Substitutions in a minibinder against archaeal Utp24

The binder covered a helical stretch near the N-terminus of its target, together with neighbouring loop, strand and helix residues, a surface mixing hydrophobic and charged side chains. The target was the 30S processome protein Utp24 from Candidatus Bathyarchaeota archaeon, possibly just one domain of it. The binder had 91 residues and faced this surface with its first and third helices. All structures and effects described here were computed, and none was measured.

Target sequence: MFLSLPLNKVDLLWKRLVKKVLVDSNFLFLPVSRGINIFSEVERLLNSKAEFIVLTPVFDEIKRLTLKTKKLKLRKNAIFALNLAEKLTRMDFESYGRTVDDCLVEAALKYGFIVATGDMKLRKKLRSLGVPVIYPRKSGKYLVLEGYVD

Starting binder sequence: SMGEINAMFKESPKMVEVFFALLEKGKSYKNAMKVLKKQYKAYLKKLKEEGNKEIVKEHKSFYKKMKREIKEFVKEHYGPEFLNRPDEKSQ

Co-folded model of the target and the binder:
Amino acid sequence: MFLSLPLNKVDLLWKRLVKKVLVDSNFLFLPVSRGINIFSEVERLLNSKAEFIVLTPVFDEIKRLTLKTKKLKLRKNAIFALNLAEKLTRMDFESYGRTVDDCLVEAALKYGFIVATGDMKLRKKLRSLGVPVIYPRKSGKYLVLEGYVD
Amino acid sequence: SMGEINAMFKESPKMVEVFFALLEKGKSYKNAMKVLKKQYKAYLKKLKEEGNKEIVKEHKSFYKKMKREIKEFVKEHYGPEFLNRPDEKSQ
């Protein structure tokens, strides 16, 4: 332990105050599809303010759904999800032919993000790599946290 | 709104950076904290003029947590006696 603080002391302290949560596209649909108040539920689970982060590949996936989907209800839900995503912190992340899921995994490992997803397969992969995950229960209006968050 | 909450994530780290820069320059914890409180009060006044009471309440709650965490961080890294040290002489 140094008597003087390291160069990134603001970053160390900030991690204790604000958790960074990476969202995938299906998570942003939960308010309209399942009636889950995702932002307040995440902050309650973490007992902390959360900065929600959307990768550009995830944002583009949502945007594509607003443009290509012919079913009215799904298109309305995609527009809602896009409006939420527009208000979140955007992070550019180069996909280079990788899947959106691979981008989420890589970003979570590189930056130490918590990941919020409704996808069971992605959840299990992230958990096997030690990444904390927030996901909806099978039924009801609650979220679950799996993994350690300091 | 989410936009106003994200602004908090941009401004609050800057205030913390100033706080630790003052400590590195030899300011006491007490005097560096006075600067932090002044910066926060100015930010909060600006936010109140924009008129969203619920966002103001959320910023106040976050500020209390931020002060507590700064105090604990200083105690952990400098020791609890640091909280009462005077400013260092001009070096």

Step 1. After E58A, the binder showed a large loss in predicted affinity relative to the starting design. Glu58, in the binder's third helix, had formed a salt bridge with Lys49 in a target loop. With alanine there, the binder could no longer be placed reliably on the target. The charge pair probably helped anchor this helix, although no dependable structure was available to confirm that. Glu58 was retained.

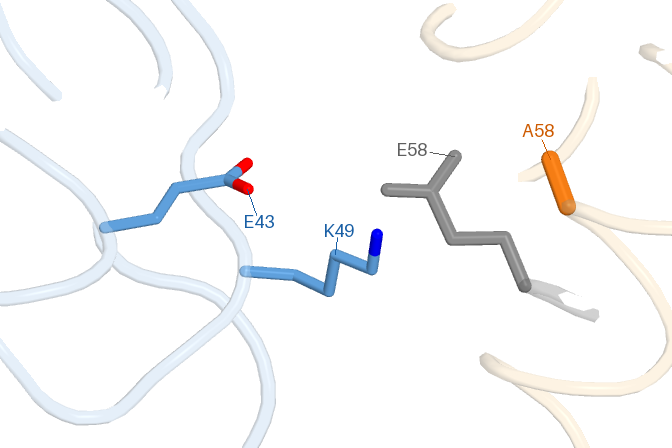
E58A near target Glu43 and Lys49, with the old side chain in gray, the new one in orange and target residues in blue. Dashes in these pictures mark polar contacts in a single prediction; some don't hold up in repeat predictions, and the text doesn't count them.

Step 2. Once V16L was in the sequence, predicted affinity was higher. In the binder's first helix, Val16 had touched only target Val10, whereas the longer leucine also reached Leu13, plausibly covering more of this hydrophobic patch. Elsewhere, binder Phe20 picked up target Val10 and binder Tyr78 hydrogen-bonded to target Lys9, while binder Glu69 lost its salt bridge with target Arg16. This became the best design so far.

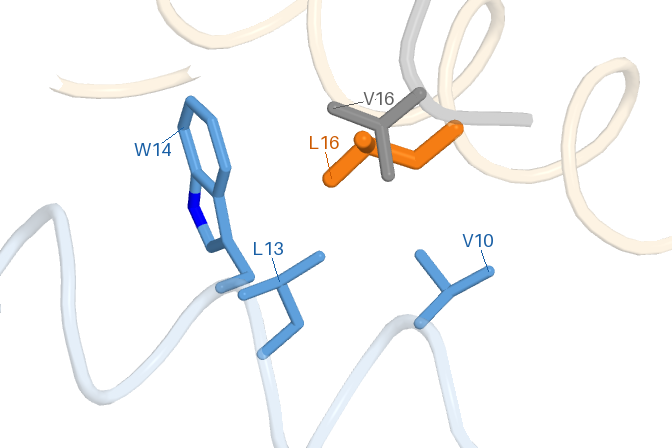
V16L with target Val10, Leu13 and Trp14.

Step 3. The M2F+F20Q pair sharply reduced predicted affinity for the target. Binder Met2 had rested against target Lys87 and Leu88, but phenylalanine found no lasting partner. Binder Phe20 had covered target Lys9, Val10 and Leu13; glutamine kept only Val10 of these, turning to Leu5 and Leu7 and hydrogen-bonding to the Pro6 backbone. Binder Tyr78 also lost its hydrogen bond to target Lys9, which binder His77 took up. Lost hydrophobic packing at either substituted site could have been responsible, and neither substitution was kept.

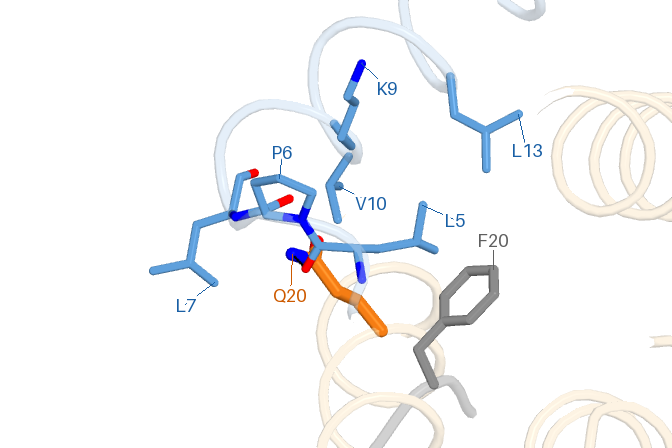
F20Q with target Leu5, Pro6, Leu7, Lys9, Val10 and Leu13.

Step 4. Variant H77E was predicted to be affinity-preserving. His77, in the binder's third helix, had only grazed target Arg16. Glutamate lay against target Lys9 without forming a salt bridge, and binder Met2 gained a contact with target Phe52. These additions apparently counted for little, and His77 stayed.

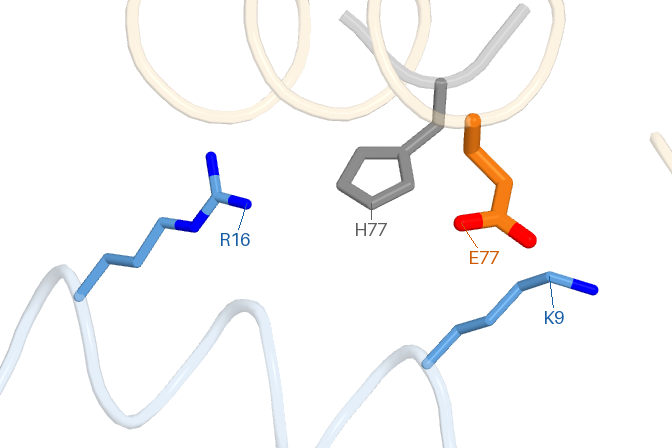
H77E with target Lys9 and Arg16.

Step 5. P13Y in the binder was expected to raise affinity for the target. Pro13, in the first helix, had met only target Trp14. Tyrosine kept that contact, extended to Val10 and hydrogen-bonded to Asp11, while binder Leu16 shifted from Val10 to Trp14. A long side chain with a polar tip seemed to suit a site where hydrophobic surface bordered an acid. P13Y joined V16L in the best design so far.

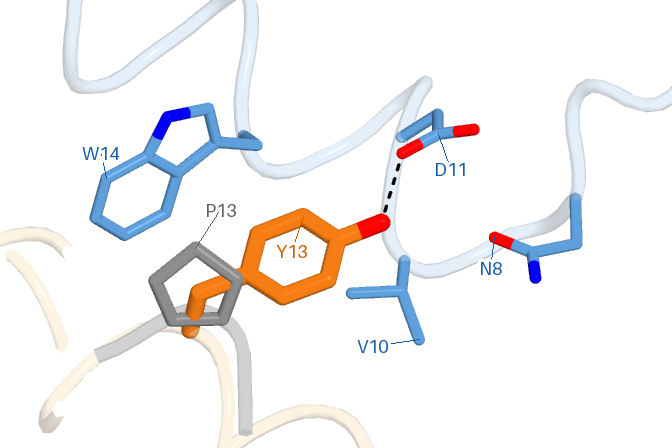
P13Y with target Asn8, Val10, Asp11 and Trp14.

Step 6. After Y13F+L16F, the binder showed a loss in predicted affinity against the best design so far. Binder Phe13 still touched target Val10 and Trp14 but had no hydroxyl to offer Asp11. Binder Phe16 added target Val10 and Leu17 to the leucine's partners, yet binder Glu17, Phe20 and Phe73 lost contacts with target Val10, Lys9 and Leu12, respectively. The missing hydrogen bond, crowding by the new ring, or both may have been the cause. The pair was dropped.

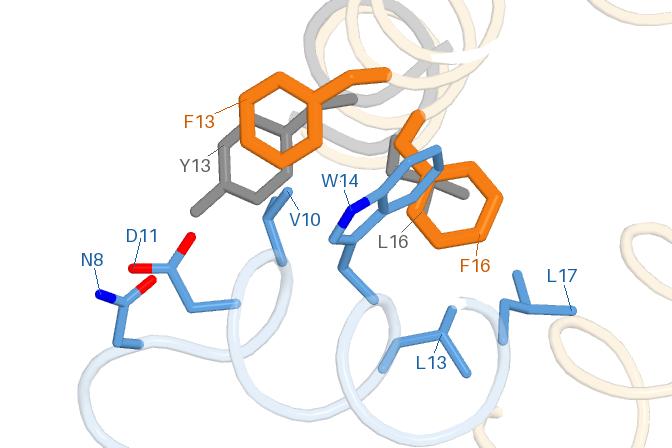
Y13F+L16F with target Val10, Asp11, Leu13, Trp14 and Leu17.

Step 7. Once Y13R was in the sequence, predicted affinity was essentially unchanged. Arginine lay along target Val10 and Trp14 as tyrosine had, and replaced the hydrogen bond to Asp11 with a salt bridge. Binder Phe20 also reached target Pro6. The site therefore appeared to need no aromatic ring, provided the side chain could both pack and engage the acid. Tyr13 was retained.

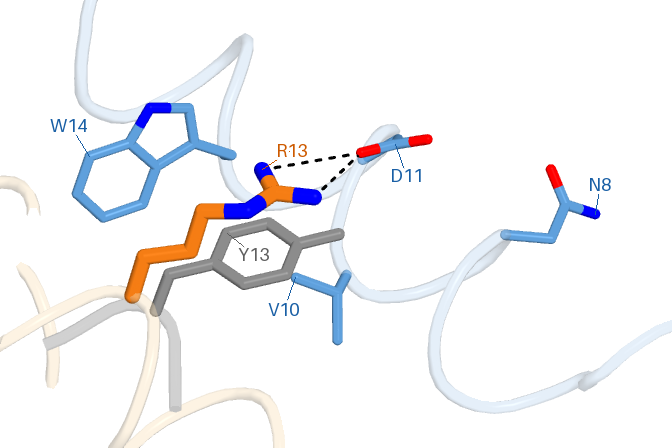
Y13R with target Asn8, Val10, Asp11 and Trp14.

Step 8. The M2I+F9L pair enhanced predicted affinity for the target. Both sites lay in the binder's first helix. Met2 had touched only target Lys87 in the preceding best design, whereas isoleucine also met Phe39 and Phe52. Leu9 kept the phenylalanine's contacts with target Trp14, Val18 and Lys49 but gave up Ala50 and Glu51. Binder Asn6 regained a hydrogen bond to the target Lys87 backbone. The smaller residue at position 9 may have let the helix settle closer, or isoleucine may simply have fitted better; their shares could not be separated. Both were carried forward.

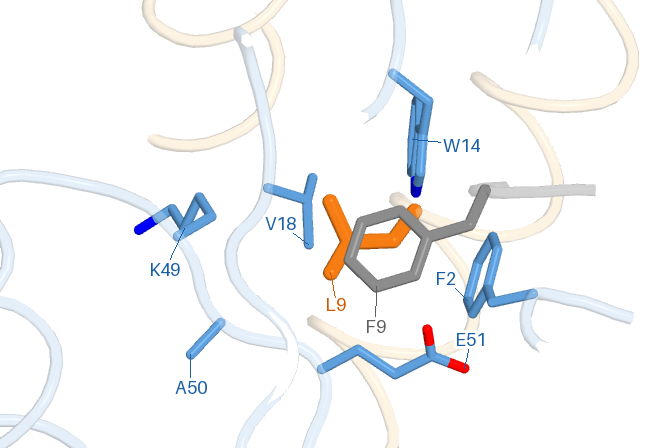
F9L with target Trp14, Val18, Lys49, Ala50 and Glu51.

Step 9. Variant I2Q was predicted to be affinity-lowering. Glutamine still reached target Phe39 and Phe52 but lost Lys87, and binder Leu9 lost target Lys49. A polar amide was probably a poorer match than isoleucine for two aromatic rings. Ile2 stayed.

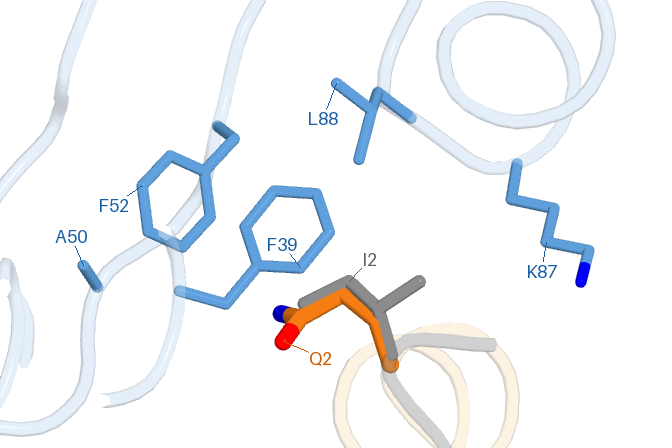
I2Q with target Phe39, Phe52, Lys87 and Leu88.

Step 10. H77D in the binder was expected to leave affinity for the target intact. Aspartate exchanged the histidine's glancing contact with target Arg16 for a salt bridge with Lys9, and binder Ile5 touched target Lys49. The new charge pair brought no clear benefit, perhaps because water competed for both partners. It was not adopted.

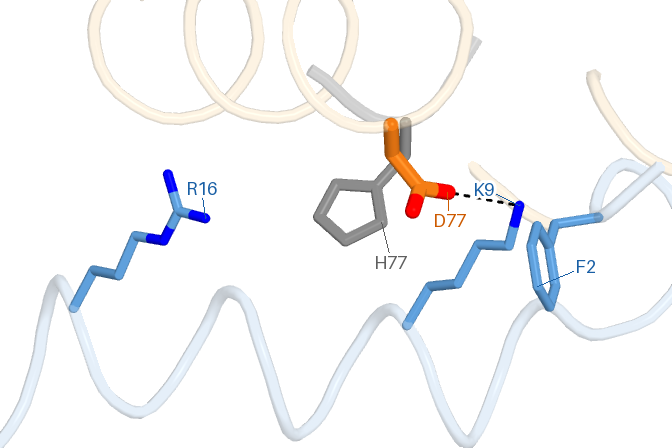
H77D with target Lys9 and Arg16.

Step 11. After G3D+H77E, the binder showed parity in predicted affinity with the best design so far. Gly3, early in the binder's first helix, had no stable partner, while aspartate leaned against target Lys87. Binder Glu77 brushed target Lys9 in place of Arg16, and binder Ile5 again met target Lys49. Neither acid formed a salt bridge, and neither was kept.

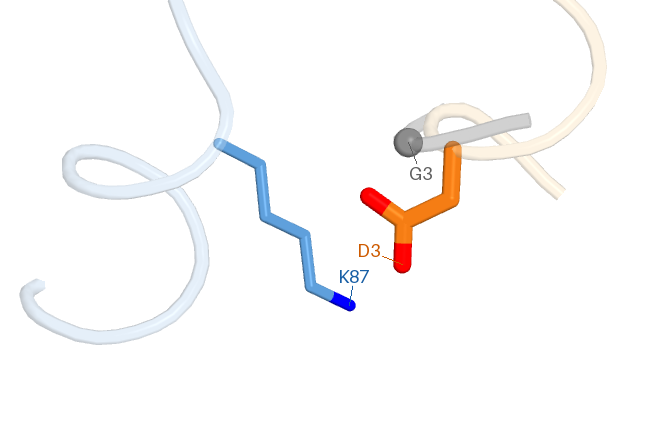
G3D with target Lys87.

Step 12. Once I2L was in the sequence, predicted affinity was lower. Leucine held target Phe39 and Lys87 but missed Phe52. Because the two isomers are similarly hydrophobic, the result pointed to shape: branching next to the backbone apparently let isoleucine meet all three partners. Ile2 was retained.

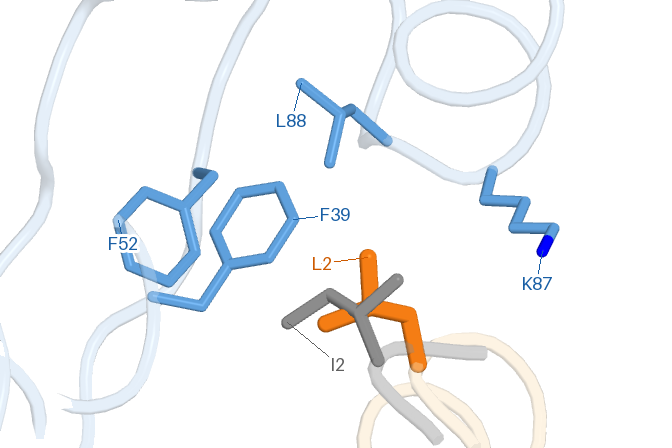
I2L with target Phe39, Phe52, Lys87 and Leu88.

Step 13. The G3D substitution alone was neutral with respect to predicted affinity for the target. Aspartate again contacted target Lys87 where glycine had not, still without a salt bridge. As in step 11, that contact seemed to add little, and Gly3 stayed.

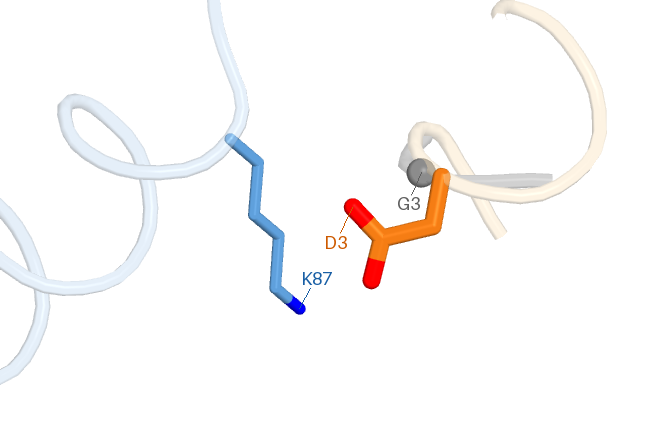
G3D with target Lys87.

Step 14. Variant E58D was predicted to be affinity-preserving. The shorter acid kept the salt bridge with target Lys49 and also lay against that residue, though it came close to the like charge of target Glu43. Taken with step 1, this suggested that charge mattered more than length at binder position 58. Glu58 was kept.

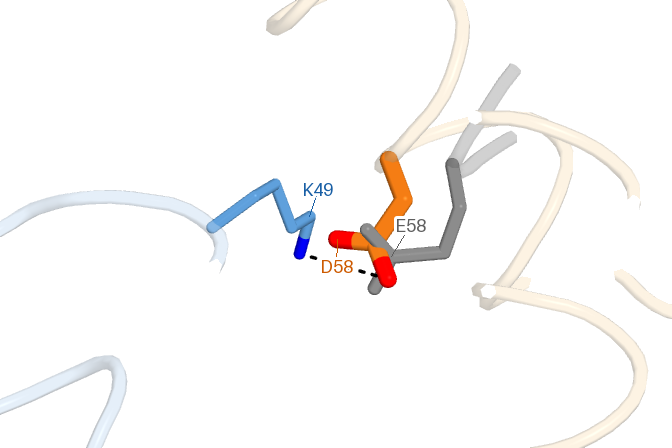
E58D with target Lys49.

Step 15. N84S in the binder was expected to leave affinity for the target about where it was. Neither asparagine nor serine at this site in the fourth helix made a persistent target contact, consistent with a position outside the interface. The substitution was not adopted.

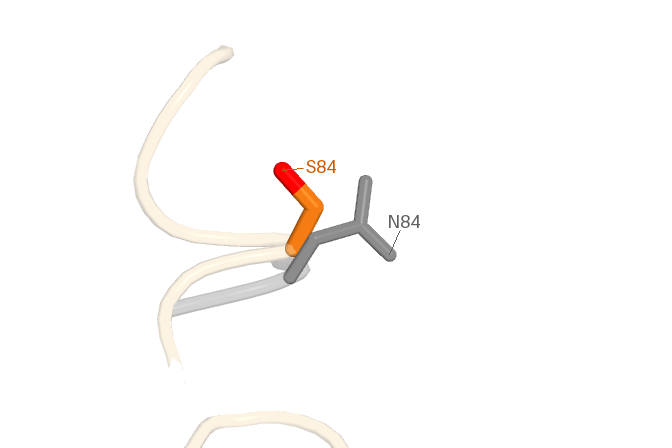
N84S, with no target residue close enough to be drawn.

The best design overall came from step 8 and carried M2I+F9L+P13Y+V16L. Its predicted affinity was far better than that of the starting design, and its interface was modelled with confidence.

Final binder sequence: SIGEINAMLKESYKMLEVFFALLEKGKSYKNAMKVLKKQYKAYLKKLKEEGNKEIVKEHKSFYKKMKREIKEFVKEHYGPEFLNRPDEKSQ

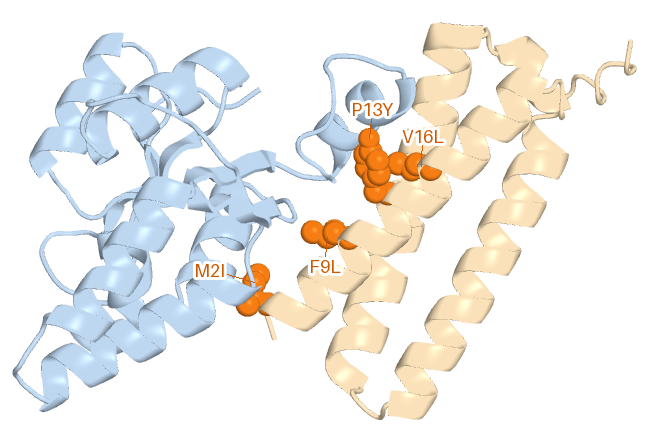
The whole final complex, with the target in pale blue, the binder in pale orange and side chains that differ from the start as orange spheres.

The predictions favored a hydrophobic core over target Val10, Leu13, Trp14, Leu17 and Val18. The binder's first helix supplied Leu9, Leu16 and Phe20, with leucine preferred to valine at position 16. Its third helix supplied Phe62, Met66, Ile70 and Phe73, which were never varied. Binder position 2 did best with isoleucine against target Phe39, Phe52 and Lys87. Position 13 favored tyrosine or arginine, able to cover target Val10 and Trp14 while engaging Asp11, and position 58 favored either acid opposite target Lys49.

The predictions argued against alanine at binder position 58 and glutamine or leucine at position 2. They also disfavored M2F+F20Q and Y13F+L16F, although only as pairs. Acids at binder positions 3 and 77 and serine at 84 were tolerated but brought no predicted gain.